# Side-chain swaps in a nanobody against leucine-rich repeat-containing protein 57

The target is leucine-rich repeat-containing protein 57 from Saprolegniaceae.

Target sequence: MGQAGSNRAKKDAKAITKKSVQATKIERAKATGILSLHGCKLKRIPDDVFAIEKLNTLDLSNNELVEIPAAIGQLINLKTLKLDSNQLASLPDLSALTKLTNLVLDNNKLASLQALPPALIKLSARNNQLSGLPPSLCSLAHLEVVDVSQNQIASIPSAIASCLSLKELTLDDNRLSQLPTALSQCAKLKALCVRRNRLGPQSIAASILATSAVHIMQLEGNPMTKFDLEAMDGVDAFLLRRKELKDKELHGGLHTDVALCGLD

Starting nanobody, numbered sequentially along its chain: EVQLVESGGGLVQPGGSLTLSCAASGSTSGIYGMAWYRQAPGKKRELVAGISRRGSIHYMDSVKGRFTISRDNAKNSVYLQMNSLRAEDTAVYYCAALVKRGEYNKQYWGQGTLVTVSS

Modelled complex:
């Protein structure tokens, strides 16, 4: 029985050390407003976390969480919430988090996103199980940056036209077969990344090239060629907007790929 | 709407030549480009050569130097001169036109013409 006794002692010692480190971090967070329990093998959030009223940054990434309790809504001062790299299949109602501007949900098992924080500016939900771009995003008046790459998204709703603050939309590695005219109505949308989708020569609304704000468009890995894009109505207007970006990048010292939107 | 009629396919020996022709008819205003695609049995349809309204020309790598695409705007026609033909060029060749149709472009296809390269 020495092996069984030794394993129990090791487990007990690890549990005590884990609890002591977590307790120290929680106590410090009461003063700093910043708590990271990153990589702590958590299966549930310690109850003491929900008592930290002043918390503005909470990092629970890279754990074993399968659910988030509704008590998360008590953290009304949160500005940043990281829940990436867990096992979440759903979220509770987050609408009470009225100061939350940055939400990271990458690498979970989420099939839908509802009741999101109303002041959200940045949303990342890469590598989940979303089957459509959630319409709930279209009611977020301050939303600027969205990354929902590596999902199963087949369509972009026409309500996307209501995302008046949207600047960057990343949908790489999805199942899109069309880029709708509604995207051209997003007056601030400058970057549209749609690599490795199902977009053919017939999939891009002419207004996206002709009249939209988009000047960064990434099309690598779609069933279309550089020839197809160059032959489209509106391409001259798009190339002019793209030229203005290149001028800024040279001035700022950035290196860019000179391929046409990643297409051969 | 747009009808595309290919001609010029047939049987040819390795090293031989063929000229494919494609005539567009119907509502041909708004054609931005015309192209030749090919599809061998069990393979995806692939772009062989394309020519845009602006005169830009594209070739797939394996046909560069052997194939020449050209057009006659007065006849709404595109041609593919295929020289130094190889067995791997055996396929059904399809003419395609990219046309502005309202908010989205549309591709129109011909019925295809068979090219067989065999000794």
């Amino acid at each position: 029985m020495g092996q069984a006794g030794s394993n129990r002692a090791k487990k007990d010692a690890k549990a005590i050390t884990k609890k002591s480190v977590q307790a120290t971090k929680i106590e410090r967070a009461k003063a700093t407003g910043i708590l990271s329990l990153h990589g702590c093998k958590l299966k549930r959030i310690p109850d003491d976390v929900f008592a930290i009223e002043k918390l503005n940054t909470l990092d629970l990434s890279n754990n074993e969480l399968v659910e988030i309790p509704a008590a998360i809504g008590q953290l009304i001062n949160l500005k940043t919430l990281k829940l990436d790299s867990n096992q979440l299949a759903s979220l509770p109602d987050l609408s009470a988090l009225t100061k939350l501007t940055n939400l990271v949900l990458d690498n979970n098992k989420l099939a839908s996103l509802q009741a999101l924080p109303p002041a959200l500016i940045k949303l990342s939900a890469r590598n989940n199980q979303l089957s459509g771009l959630p319409p709930s995003l279209c009611s977020l008046a301050h939303l600027e940056v969205v990354d929902v790459s590596q999902n199963q998204i087949a369509s972009i709703p026409s309500a996307i036209a209501s995302c008046l603050s949207l600047k960057e939309l990343t949908l790489d590695d999805n199942r899109l077969s069309q880029l709708p005219t509604a995207l051209s109505q997003c007056a601030k949308l400058k970057a549209l990344c749609v690599r490795r989708n199902r977009l053919g020569p017939q999939s891009i609304a002419a207004s996206i090239l002709a009249t939209s704000a988009v000047h960064i468009m990434q099309l690598e890995g779609n069933p279309m060629t550089k020839f197809d894009l160059e032959a489209m109505d509106g391409v001259d207007a798009f190339l002019l907007r793209r030229k203005e970006l290149k001028d800024k990048e040279l001035h700022g010292g950035l290196h860019t790929d000179v391929a046409l939107c990643g297409l051969d | 709407e747009v009808q595309l009629v290919e001609s010029g396919g047939g049987l040819v020996q390795p090293g031989g030549s063929l000229t494919l022709s494609c005539a567009a008819s119907g509502s041909t205003s708004g054609i931005y480009g015309m192209a030749w695609y090919r599809q061998a049995p069990g393979k995806k349809r692939e772009l062989v050569a394309g020519i845009s309204r602006r005169g830009s020309i594209h070739y797939m790598d394996s046909v560069k130097g052997r194939f020449t695409i050209s057009r006659d705007n007065a006849k709404n026609s595109v041609y593919l001169q295929m020289n130094s033909l190889r067995a791997e060029d055996t396929a059904v060749y399809y003419c395609a036109a990219l046309v502005k149709r309202g908010e989205y472009n549309k591709q129109y296809w011909g019925q295809g013409t068979l090219v067989t390269v065999s000794s």

Every structure and binding outcome here is predicted by computation rather than measured.

## Trial 1: Q107Y

What does Q107Y, in CDR3, do to the binder's predicted affinity for the target?

Prediction: It raises it greatly. The binder's Gln107 rests against target Pro201. Tyr107 keeps that contact and also reaches target Asp228, lying against it and forming a hydrogen bond. A broad ring with a polar tip seems to suit this pair, even though binder Glu103 loses its hydrogen bonds to target Ser207. This variant becomes the reference, the design on which swaps are made and judged.

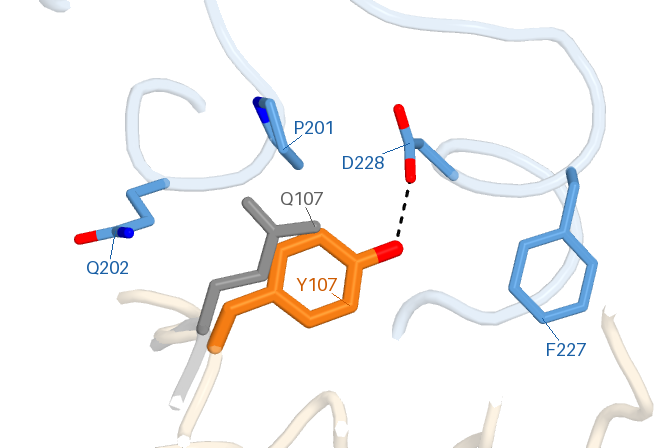
Q107Y, with the old side chain in gray, the new one in orange, and target Pro201, Gln202, Phe227 and Asp228 in blue. Throughout, dashed lines are the polar contacts of just the one model drawn; the text counts only contacts that most of the models share.

## Trial 2: Y107R

In which direction does Y107R, at the same position, push modelled binding?

Prediction: Steeply downward. Arginine might be expected to pair with target Asp228, but the variant cannot be placed reliably on the target, so there are no new contacts to examine. Losing the ring that spans target Pro201 and Asp228 is a plausible cause. The reference keeps Tyr107.

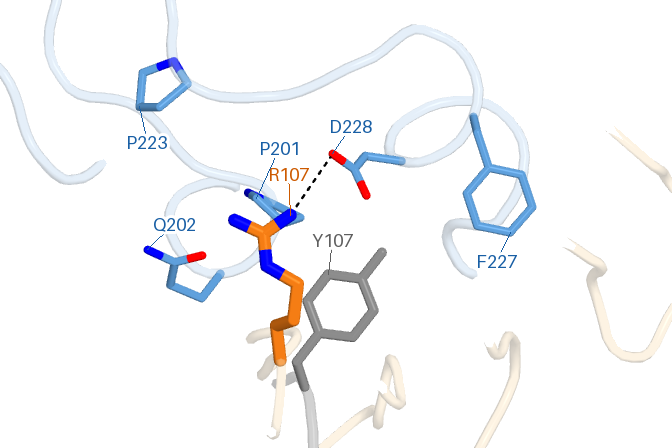
Y107R beside target Pro201, Gln202, Phe227 and Asp228.

## Trial 3: S52T

What verdict would you give S52T, in CDR2, for binding the target?

Prediction: Favourable; computed binding goes up. Binder Ser52 contacts only target Ala231, while Thr52 also meets Phe227 and Glu230. Its extra methyl group probably fills a small space beside this target helix.

Elsewhere, binder His58 gains contact with target Lys226 and a hydrogen bond to target Glu230, and binder Glu103 gains a hydrogen bond to target Thr181. Binder Leu47 and Arg54 lose touch with target Thr225 and Val235, respectively. The reference is now S52T/Q107Y.

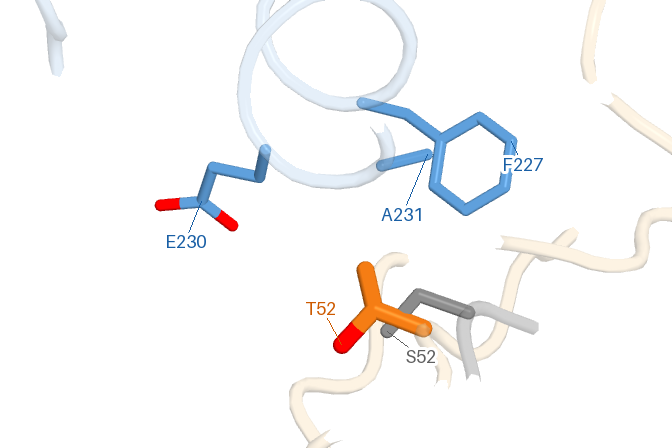
S52T with target Phe227, Glu230 and Ala231.

## Trial 4: L98R

Is L98R, in CDR3, likely to strengthen binding?

Prediction: No, it is probably neutral. Binder Leu98 makes nonpolar contact with target Ala231 and Met232. Arg98 instead lies against target Asp228 and Ala231 and hydrogen-bonds to their backbones and that of Pro201. Binder Tyr32 also gains contact with target Ala231 and Met232, and binder Tyr107 with target Phe227. The cost of partly burying a charge may cancel these gains. The reference keeps Leu98.

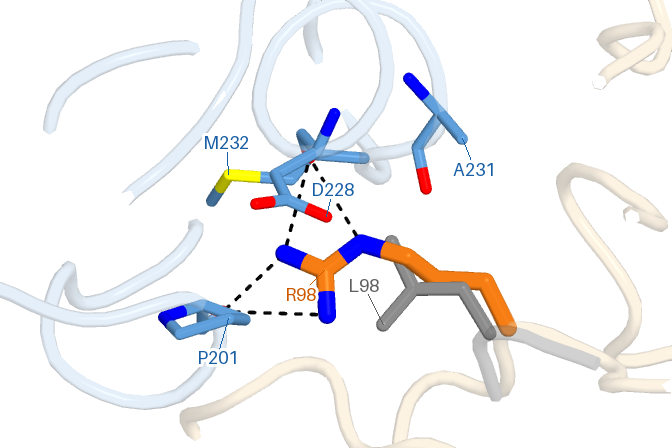
L98R among target Pro201, Asp228, Ala231 and Met232.

## Trial 5: G33L

What does G33L, in CDR1, do to the binder's expected affinity?

Prediction: It lowers it sharply. Binder Gly33 only grazes target Phe227 and Ala231, and Leu33 makes fuller contact with both. However, binder Ala35, Thr52 and His58 lose their respective contacts with target Phe227, Glu230 and Lys226. The leucine appears to act as a wedge, holding its neighbours away from the helix. Gly33 stays.

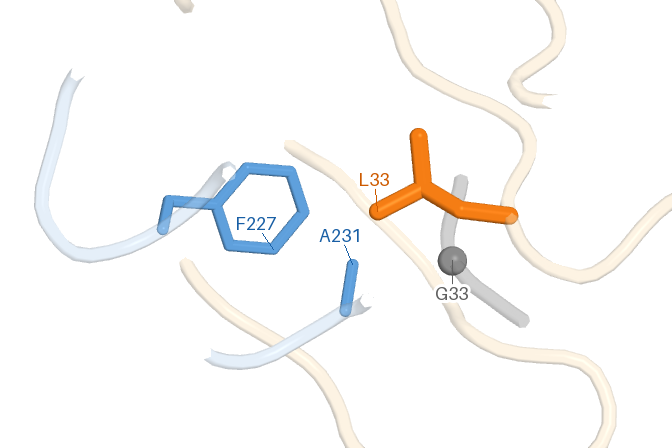
G33L next to target Phe227 and Ala231.

## Trial 6: T52W

In which direction does T52W, in CDR2, push predicted binding?

Prediction: Far downward. Binder Thr52 fits against target Phe227, Glu230 and Ala231, whereas the tryptophan variant has no trustworthy bound arrangement. Since threonine improves on serine, the likely reading is that this space accepts an added methyl group but not a double ring. The reference retains Thr52.

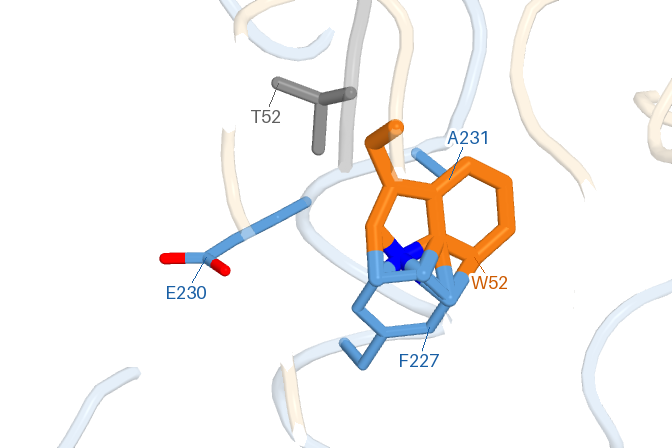
T52W with target Phe227, Glu230 and Ala231.

## Trial 7: G50V

What verdict would you give G50V, in CDR2?

Prediction: Very unfavourable; modelled binding drops a long way. Binder Gly50 just brushes target Phe227. Valine could in principle offer that ring a nonpolar partner, but no dependable complex emerges. The absence of a side chain may be what leaves room for the ring. Gly50 is kept.

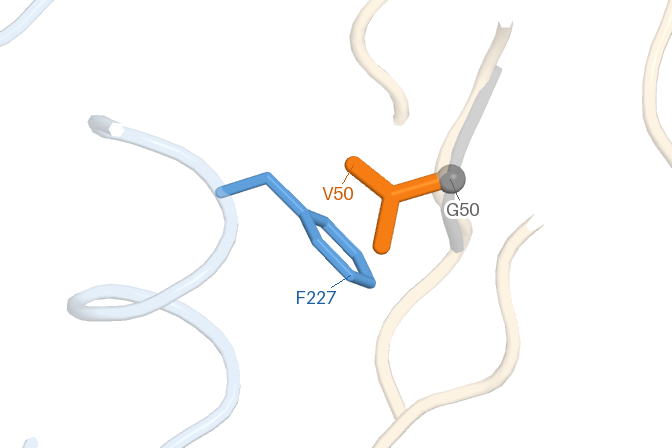
G50V, laid onto the reference's pose, beside target Phe227.

## Trial 8: Y104H

Is Y104H, in CDR3, likely to strengthen binding?

Prediction: No, it probably weakens it severely. Binder Tyr104 hydrogen-bonds to target Gln178 and lies across the target's loop residues Gln178, Ser203, Ile204 and Ala205. With histidine, the binder's placement is uncertain. A smaller, more polar ring may be unable to cover this patch and reach the glutamine. Tyr104 remains.

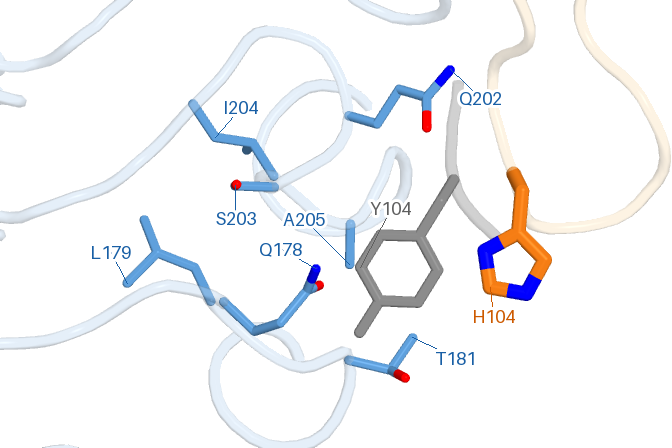
Y104H near target Gln178, Ser203, Ile204 and Ala205.

## Trial 9: G50L

What does G50L, in CDR2, do to computed affinity for the target?

Prediction: It lowers it greatly. The light touch of binder Gly50 on target Phe227 gives way to a complex too uncertain to interpret. Leucine branches farther from the backbone than valine does, so the similar result suggests that bulk matters more than shape here. The reference is unchanged.

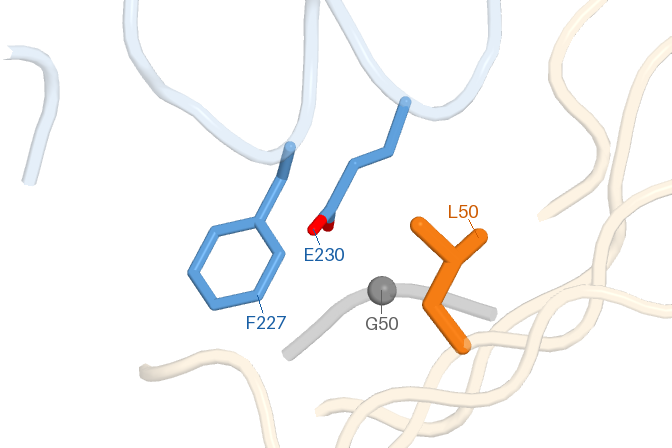
G50L with target Phe227 and Glu230.

## Trial 10: K100H

In which direction does K100H, in CDR3, push expected binding?

Prediction: Strongly downward. Binder Lys100 lies against target Asp233 and forms a salt bridge with it. His100 still touches the aspartate and hydrogen-bonds to it, and binder Leu47 regains contact with target Thr225. Histidine is shorter and mostly uncharged at neutral pH, so the missing charge pair probably explains the drop. Lys100 stays.

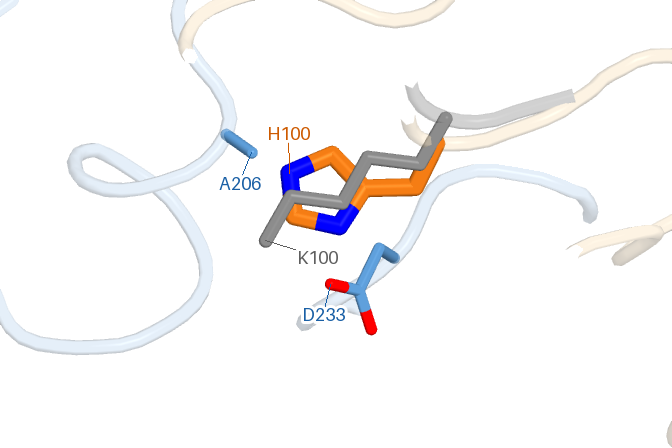
K100H beside target Ala206 and Asp233.

## Trial 11: Y107R

What verdict would you give Y107R now that the reference carries Thr52?

Prediction: Unfavourable; computed binding goes down. This time the contacts can be read. Binder Arg107 keeps touching target Pro201 and makes a salt bridge with target Asp228. It gives up tyrosine's close fit against that aspartate and a backbone hydrogen bond to target Gln202, while binder Glu103 loses its hydrogen bond to target Thr181. Both arginine trials suggest that the ring is worth more here than a complementary charge. Tyr107 is retained.

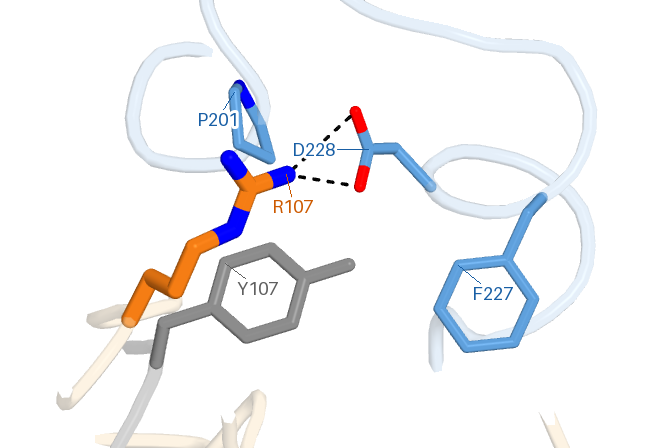
Y107R with target Pro201, Phe227 and Asp228.

## Trial 12: G50I

Is G50I, in CDR2, likely to strengthen binding?

Prediction: No, it probably weakens it a great deal. Like valine and leucine, isoleucine yields no reliable binding geometry. Together the three suggest that the faint contact between binder Gly50 and target Phe227 marks a tight fit, with no cavity for a branched side chain. The reference keeps glycine.

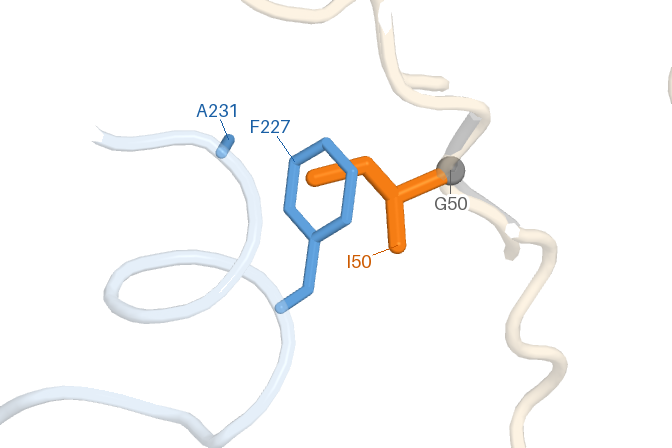
G50I, laid onto the reference's pose, next to target Phe227.

## Trial 13: L98F

What does L98F, in CDR3, do to the binder's modelled affinity?

Prediction: It lowers it steeply. Binder Phe98 keeps leucine's contacts with target Ala231 and Met232 and adds Pro201 and Asp228. Binder Glu103 trades a hydrogen bond to target Thr181 for one to Ser207, and binder Tyr107 loses its backbone hydrogen bond to target Gln202.

These contacts do not readily explain so large a fall. Because flexible arginine is tolerated, the rigid ring may be the difficulty. Leu98 remains.

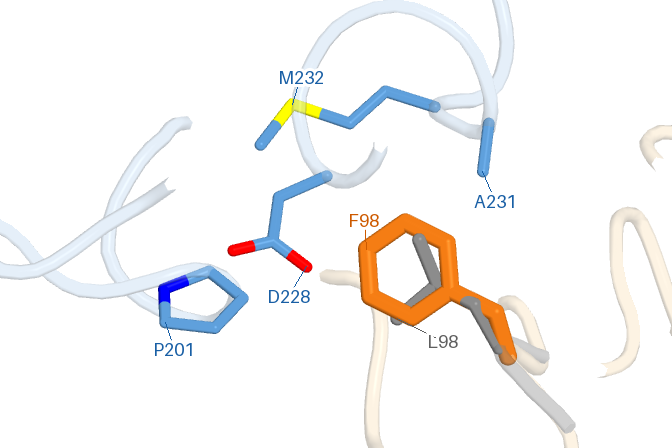
L98F among target Pro201, Asp228, Ala231 and Met232.

## Trial 14: E103K

In which direction does E103K, in CDR3, push predicted binding?

Prediction: Sharply downward. Binder Glu103 hydrogen-bonds to target Thr181, and its backbone bonds to that of target Ala206. The lysine variant settles into no credible position. Glutamate's side chain accepts hydrogen bonds while lysine's donates them, so reversing the charge may spoil the match with this polar patch. Glu103 stays.

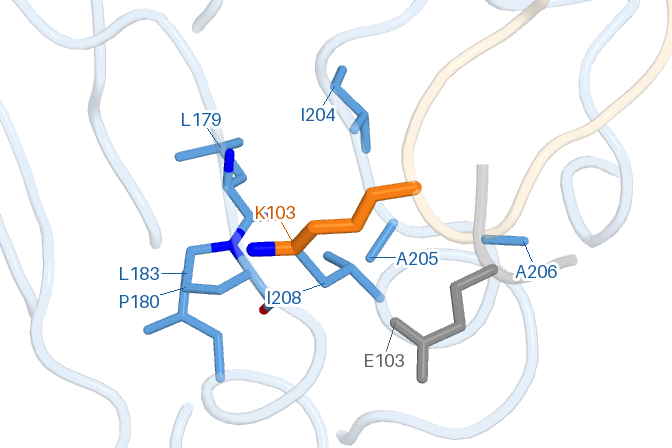
E103K, laid onto the reference's pose, near target Leu179, Pro180, Ala205 and Ala206.

## Trial 15: Y32L

What verdict would you give Y32L, in CDR1, for binding the target?

Prediction: Favourable; modelled binding goes up. Binder Tyr32 touches and hydrogen-bonds to target Asp233, whereas Leu32 sits against target Ala231, a natural nonpolar partner. Binder Arg54 gains hydrogen bonds to the backbone of target Glu230 and Met232, and binder Leu47 recovers target Thr225.

In exchange, binder Leu98 loses contact with target Ala231, and binder Glu103 and Tyr107 lose hydrogen bonds to target Thr181 and Gln202, respectively. The smaller side chain may let CDR1 and CDR2 settle better around the helix end. Y32L joins the reference.

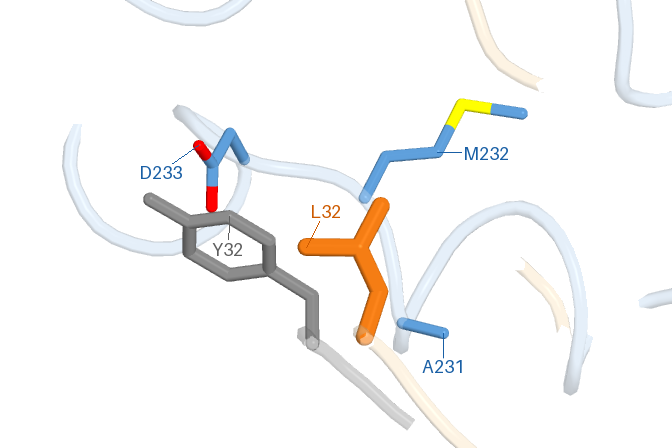
Y32L beside target Ala231, Met232 and Asp233.

## Trial 16: I51V

Is I51V, in CDR2, likely to strengthen binding?

Prediction: No, it probably makes no meaningful difference. Binder Ile51 has only glancing contact with target Phe227, and the same holds for Val51. The methyl group removed appears to contribute little to the interface. The reference keeps Ile51.

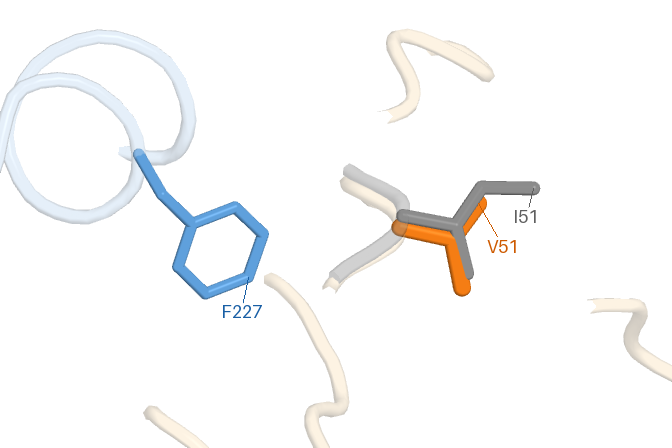
I51V with target Phe227.

## The final design

The best design overall is Y32L/S52T/Q107Y. It is predicted to bind far better than the starting nanobody, and its interface is modelled with confidence.

Final sequence: EVQLVESGGGLVQPGGSLTLSCAASGSTSGILGMAWYRQAPGKKRELVAGITRRGSIHYMDSVKGRFTISRDNAKNSVYLQMNSLRAEDTAVYYCAALVKRGEYNKYYWGQGTLVTVSS

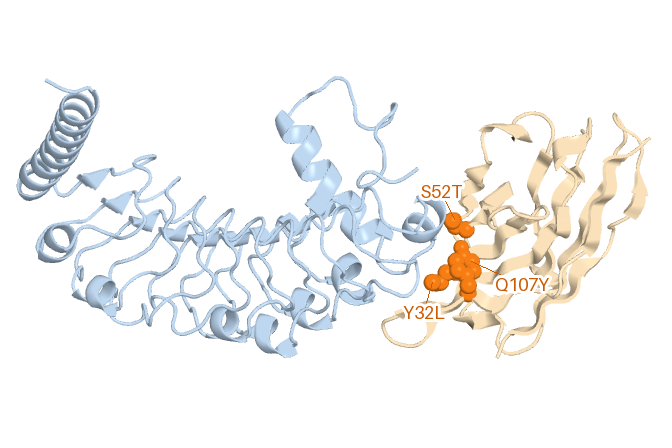
The whole final complex, with the target in pale blue, the binder in pale orange and the side chains changed by Y32L/S52T/Q107Y as orange spheres.

## What this target wants from a binder

The predictions favour a close fit around the target helix bearing Phe227, Glu230 and Ala231. Binder Ala35, Leu47, Thr52 and His58 gather around the phenylalanine, while binder Leu32 and Thr52 meet the alanine. Modest size is preferred here: leucine over tyrosine at binder position 32, threonine over serine or tryptophan at 52, and glycine at 33 and 50.

The target's acidic residues appear to want different partners. In the final model, target Asp233 forms salt bridges with binder Arg53 and Lys100, and target Asp236 with binder Arg54, although only the lysine is tested by a swap. At target Asp228 and nearby Pro201, the predictions prefer binder Tyr107 to either glutamine or arginine.

Across target Gln178, Thr181 and Ser203 to Ser207, they favour keeping the binder's broad Tyr104 ring and hydrogen-bonding Glu103. There is some latitude at binder position 51, which accepts valine, and at 98, which accepts arginine.

The binder changes to avoid, on these predictions, are bulky side chains at 33, 50 and 52, phenylalanine at 98, histidine at 100 or 104, and a positive charge at 103 or 107. Extra contacts at one position are a poor guide on their own, so judge each swap by how the whole interface responds.